# Designing a minibinder for a DUF5666 domain-containing protein from Chloroflexota

Target sequence: MANSEGPVLLSGGKTVAVAGTAEAIVSASRRVKSVVIIAKSGNTNRVYVGGADVNSATNGGLSAGQSVTIESVEWLDLADIYLNVGFNGEGVDFYAVKA

Starting binder sequence: STAKFIVNASHARMNIGIILKQARKQRASSVTVETRDGDVIRVRYSRRTEARVERRLRRFAREVQ

Predicted structure:
Amino acid sequence: MANSEGPVLLSGGKTVAVAGTAEAIVSASRRVKSVVIIAKSGNTNRVYVGGADVNSATNGGLSAGQSVTIESVEWLDLADIYLNVGFNGEGVDFYAVKA
Amino acid sequence: STAKFIVNASHARMNIGIILKQARKQRASSVTVETRDGDVIRVRYSRRTEARVERRLRRFAREVQ
């Protein structure tokens, strides 16, 4: 019944050039079933993950090495995920399962 | 249609904006969010009620953290 194909993993990184300005985690639409987003170990300040209006007021953010995950039964688009940072040039690594 | 998401309870609040954007894109009539610890919320969704849905989902995320 189930169509079994091994997961297709993709990975990447994203840094935000200017603290306070939200940037999408990817530059082009990418459909995935799941993603884990991990604050880079070299960050000195928190990184904030959310939608297009994300900033330090929308959530508590991720300290270096912390992660957040989201999984969708159908799919989600990585282009709908945004980052903001407390310090210029900081960011995340991410790993996703292609939809 | 139902938009269903599975999230970690820790930092669950970060996902709410993403979930709402996806529900809008899918024109979903309901949203289900589960945590890996087994907490579940199911809410009816429409563009008209989005602000109320957001408040319910954010409350859920706060309570499960």

All structures and binding effects here are computed predictions, not measurements.

## The first strand and first helix

Variant 1 makes binder mutations F5D and Q26K. F5, in the first strand, rests against target I70 and S72; Q26, in the first helix, grazes target E74 and W75. Does the pair make the predicted association less stable?

Result: Yes, it becomes less stable, and the starting design stays. No reliable binding arrangement emerges. A charge beside hydrophobic target I70 may be costly, but neither mutation is tested alone.

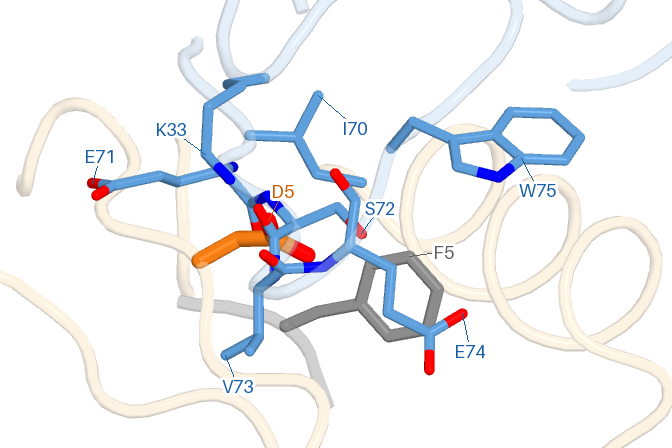
F5D, overlaid on the earlier pose near target I70 and S72, with the old side chain gray, the new one orange and target residues blue. Throughout, dashed lines are the polar contacts of just the one model drawn; some don't hold up in repeat predictions, and the text doesn't count them.

Variant 2 combines I18Q and K25H. Binder I18 sits against target G50 and I81, while K25 forms salt bridges with target D77 and D80. Might this variant be expected to bind more poorly?

Result: Yes, much poorer binding is expected, and both mutations are dropped. The binder cannot be placed with confidence. Losing hydrophobic packing, a dependable positive charge or both could be responsible.

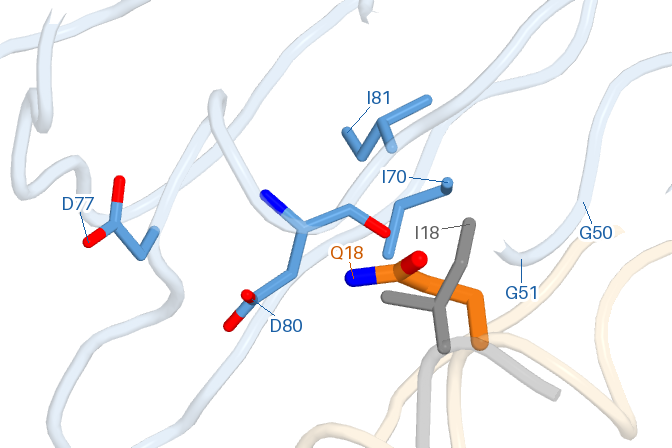
I18Q beside target G50, D80 and I81.

## Around target V68 to I70, and behind the interface

Variant 3 makes N8D in a binder loop, where N8 hydrogen-bonds to target T69. Does it represent an improvement in predicted binding?

Result: No; it is neither better nor worse, so N8 stays. D8 bonds to the backbone of target T69, suggesting that either small polar side chain suits this spot.

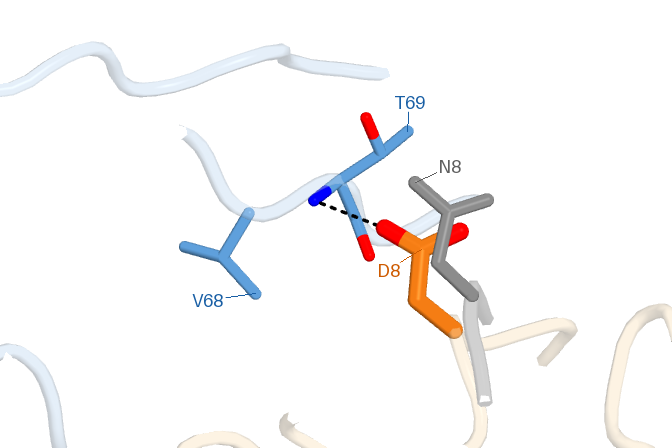
N8D beside target V68 and T69.

Variant 4 makes V43A in the binder's third strand, where V43 has no consistent target contact. Is it predicted to bind worse than the best design so far?

Result: No, it is better, and V43A is kept. A43 makes no consistent contact either, though binder N8 gains a hydrogen bond to the backbone of target T69. The effect may be indirect; the contacts do not clearly explain it.

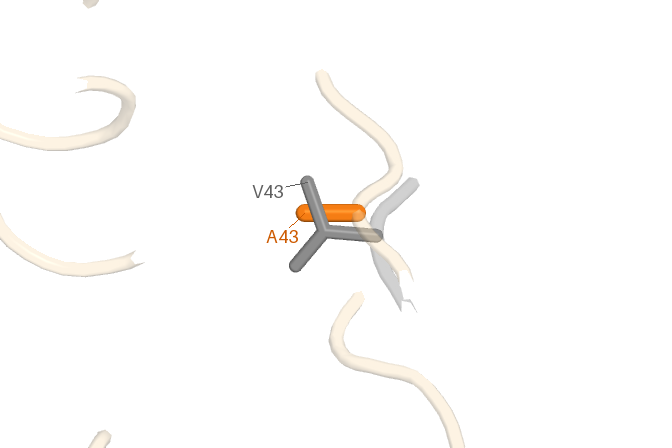
V43A, with no target residue close enough to draw.

Variant 5 makes I19V in the first helix, where I19 leans on target I70. Does it make the modelled association less stable?

Result: Yes, far less stable, so I19 stays. V19 only brushes target I70, and binder N8 loses a hydrogen bond to target T69. Valine, one carbon smaller, probably lacks the reach to pack well here.

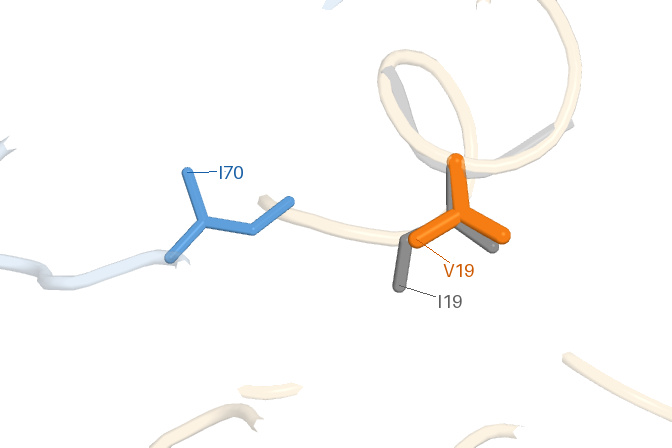
I19V beside target I70.

Variant 6 makes H11S in the binder loop, where H11 lies against target L62 and V68. Might it be expected to bind more poorly?

Result: Yes, much poorer binding is expected, and H11 stays. No dependable model of the complex results. Serine is probably too small to cover the nonpolar surface under the histidine ring.

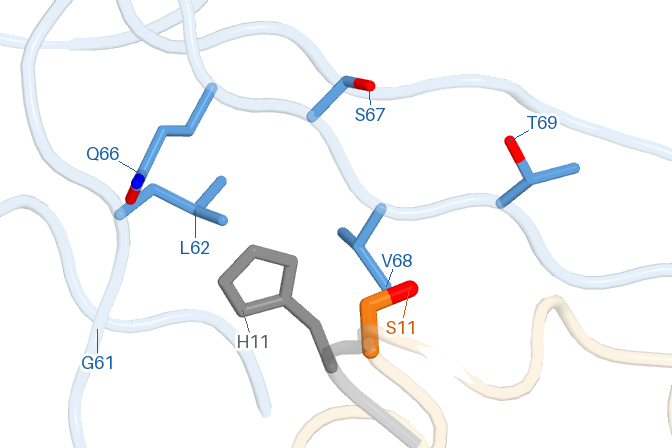
H11S near target L62, S67 and V68.

Variant 7 makes N15L in the first helix. N15 contacts target I70 and hydrogen-bonds to the backbone of target T69. Does this mutation improve predicted binding?

Result: Yes, it is a large improvement, and N15L joins V43A. L15 nestles against target V68 and I70. Binder H11, Q22 and Q26 gain hydrogen bonds to the target backbone at S67, D77 and W75, respectively. A better hydrophobic match likely outweighs the losses: the bonds from binder positions 8 and 15 to target T69, and H11's contact with target L62.

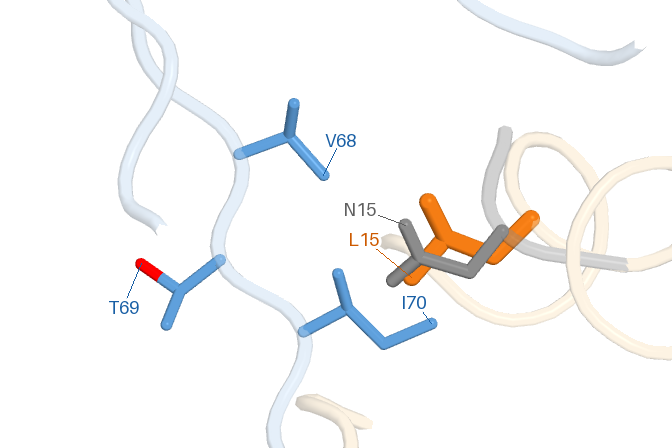
N15L beside target V68, T69 and I70.

## The helix beside target G50 and G51

Variant 8 combines H11F and I18K. Binder H11 now touches target V68 and bonds to the backbone of target S67; binder I18 covers target G50 and I81. Is this variant predicted to bind worse than the best design so far?

Result: Yes, far worse, and neither mutation is kept. The binder's placement is uncertain. Phenylalanine cannot supply histidine's hydrogen bond, and lysine brings charge to a nonpolar patch; either could matter.

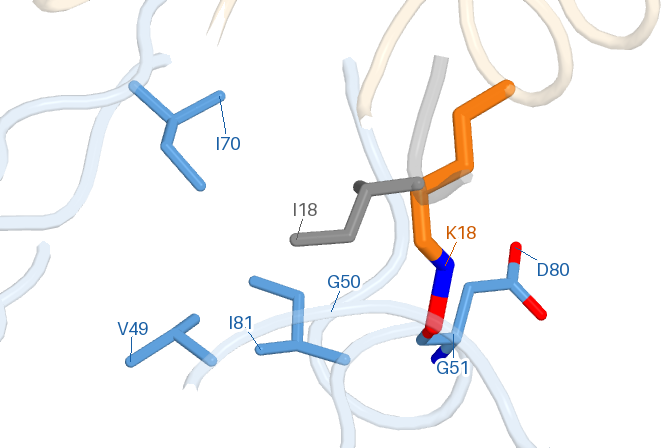
I18K near target G50, G51 and I81.

Variant 9 pairs G17D in the first helix with E63R in the second. Neither original residue contacts the target consistently. Does the pair make the predicted association less stable?

Result: No, it becomes more stable, and both are carried forward. D17 just grazes target G51, and R63 has no lasting contact, so the contacts do not explain the gain. Replacing glycine might steady the helix, but the mutations' effects cannot be separated.

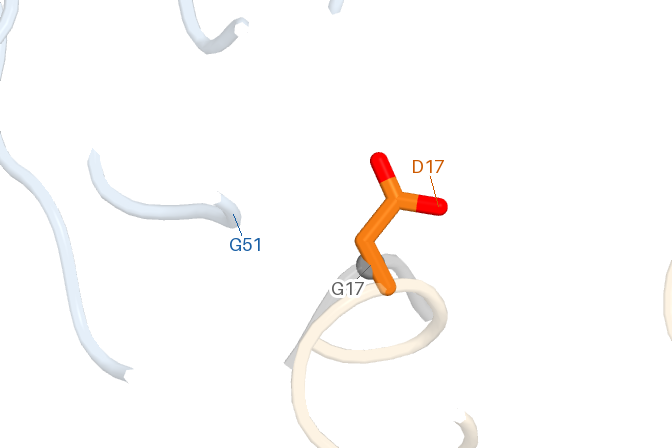
G17D near target G51.

## Along target T69 to D80

Variant 10 makes F5L, replacing the binder ring that rests on target I70 and S72. Might it be expected to bind more poorly?

Result: Yes, poorer binding is expected, so F5 stays. L5 keeps those partners and adds target L76, but binder V7, L15 and Q22 lose their packing against target I70, V68 and L76, respectively. The flat ring may seat the surrounding interface better than branched leucine does.

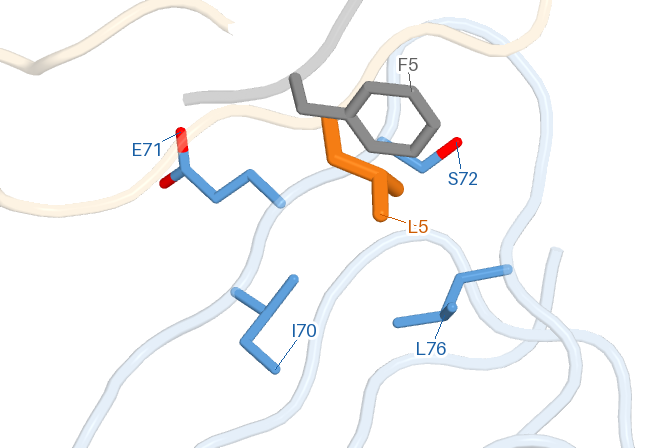
F5L beside target I70, S72 and L76.

Variant 11 combines Q26F and R36Q. Binder Q26 lies against target W75 and hydrogen-bonds to its backbone; R36, in a binder loop, skims target T69. Does this variant represent an improvement in predicted binding?

Result: No, it is a regression, and both are dropped. F26 contacts target E74 and W75 without the hydrogen bond, while Q36 still skims target T69. Losing that bond or arginine's charge may outweigh the contacts binder N8 gains with target S67 to T69.

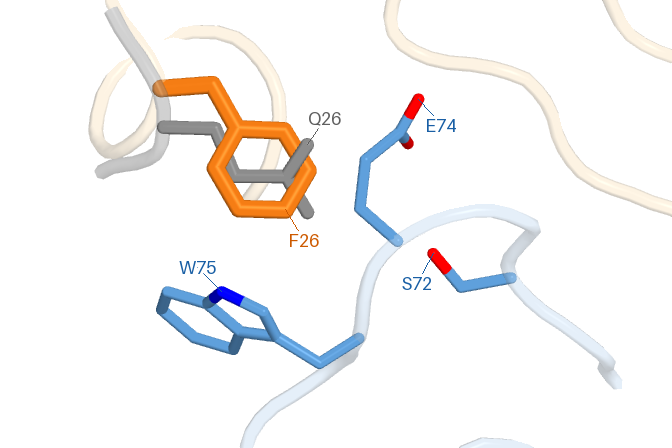
Q26F beside target S72, E74 and W75.

Variant 12 makes Q22Y. Binder Q22 fits against target L76 and D80, hydrogen-bonding to D80 and the backbone of target D77. Is this variant predicted to bind worse than the best design so far?

Result: Yes, far worse, so Q22 stays. The model settles on no trustworthy arrangement. Tyrosine's rigid ring is probably too bulky here and unable to reproduce the amide's hydrogen bonds.

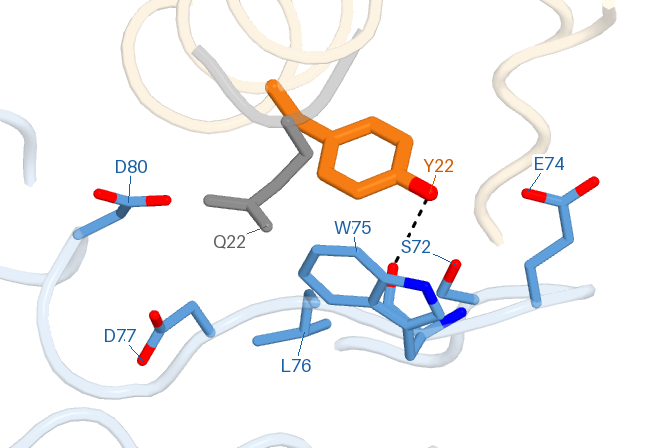
Q22Y near target L76, D77 and D80.

## The pocket at target L62, and the interface rim

Variant 13 makes M14I in the first helix. M14 tucks among target V49, N59, G61, L62 and V68. Does the mutation make the computed association less stable?

Result: Yes, far less stable, and M14 stays. I14 retains only target V49 and N59. Isoleucine branches close to the backbone and probably cannot reach as deep as flexible methionine.

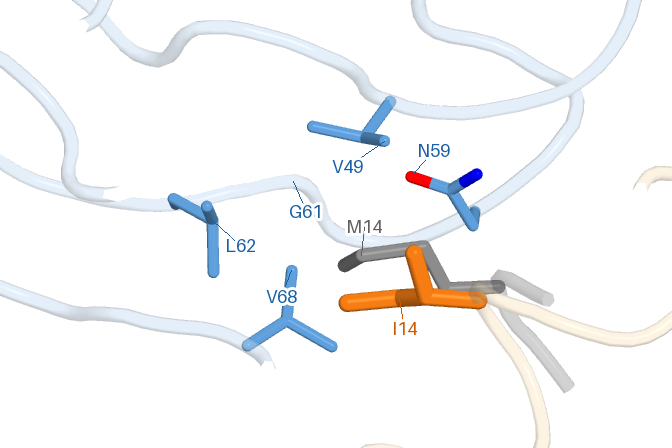
M14I among target V49, N59, G61, L62 and V68.

Variant 14 makes Q26R, replacing the binder glutamine that touches target W75 and bonds to its backbone. Might it be expected to bind more poorly?

Result: No; predicted binding is similar, and Q26 stays. R26 preserves those contacts, adding a salt bridge with target E74 and a hydrogen bond to target S72. Competition from water may limit their value, and binder V7 also loses contact with target I70.

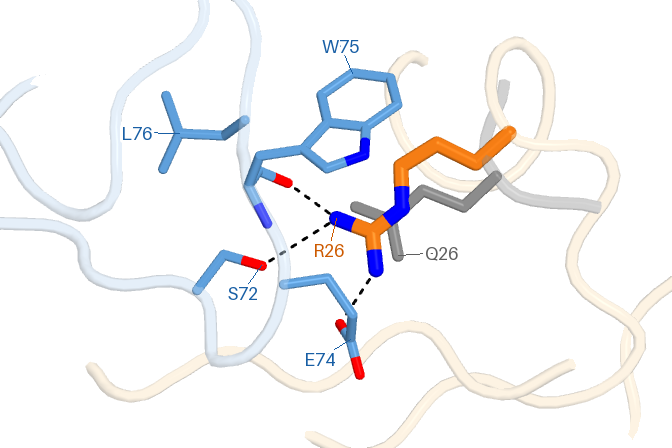
Q26R beside target S72, E74 and W75.

Variant 15 makes R36Y, where binder R36 only lightly touches target T69. Does it improve predicted binding?

Result: No; it is neither better nor worse, so R36 stays. Y36 lies against target T69 and E71 and hydrogen-bonds to E71, while binder N8 gains contacts with target V68 and T69. Why these additions bring no benefit is unclear.

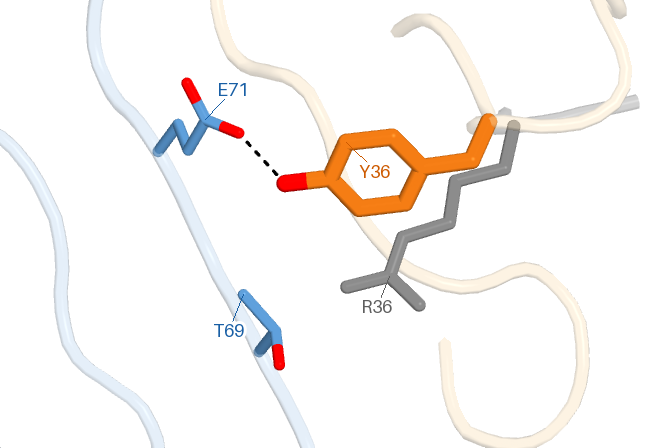
R36Y beside target T69 and E71.

Variant 16 makes M14V, replacing the binder methionine that contacts target V49, N59, G61, L62 and V68. Is it predicted to bind worse than the best design so far?

Result: Yes, far worse, and M14 stays. V14 reaches only target V49 and V68, and binder H11 loses its packing against V68. As with isoleucine, target G61 and L62 lose their contact with this position, suggesting that hydrophobicity without length is not enough.

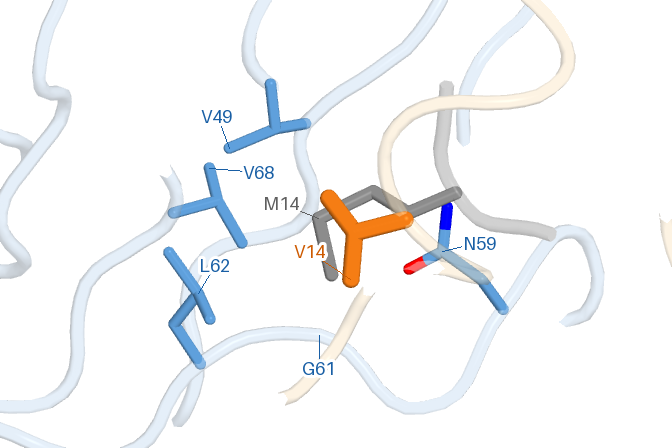
M14V among target V49, N59, G61, L62 and V68.

## The whole interface

The best design overall carries N15L, G17D, V43A and E63R. It is predicted to bind far better than the start, with a confidently modelled interface.

Final binder sequence: STAKFIVNASHARMLIDIILKQARKQRASSVTVETRDGDVIRARYSRRTEARVERRLRRFARRVQ

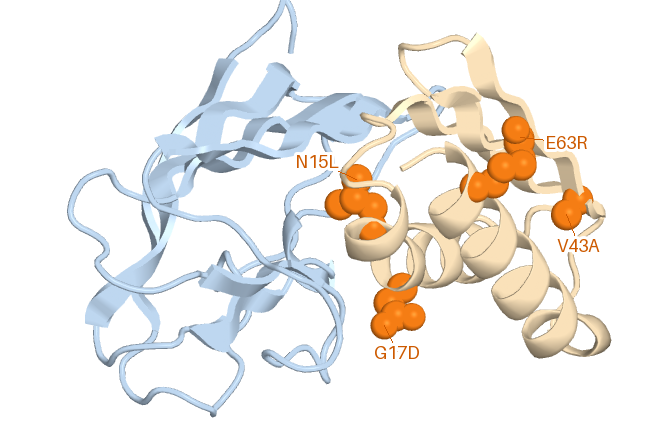
The final complex, with the target pale blue, the binder pale orange and side chains that differ from the start as orange spheres.

The predictions favor a binder that offers both a strand and a helix. In the strand, binder K4 and I6 pair backbone to backbone with target V73 and E71, while aromatic F5 and V7 cover target I70. The binder helix needs a hydrophobic face: long, flexible methionine at 14, leucine at 15, and isoleucine at 19 and probably at 18, which is only changed alongside other positions. In the preceding loop, histidine at 11 covers target V68.

Farther along the helix, polar side chains appear to suit the target. Binder Q22 hydrogen-bonds to target D77 and D80, and binder K25 offsets their charges. At binder position 26, either glutamine or arginine can bond to the backbone of target W75.

The predictions argue against shrinking binder residues 11 or 19, branching at 14, a bulky ring at 22 and removing the ring at 5. Less certainly, they disfavor polar or charged side chains at 18. Extra contacts at binder positions 26 and 36 bring no predicted gain by themselves.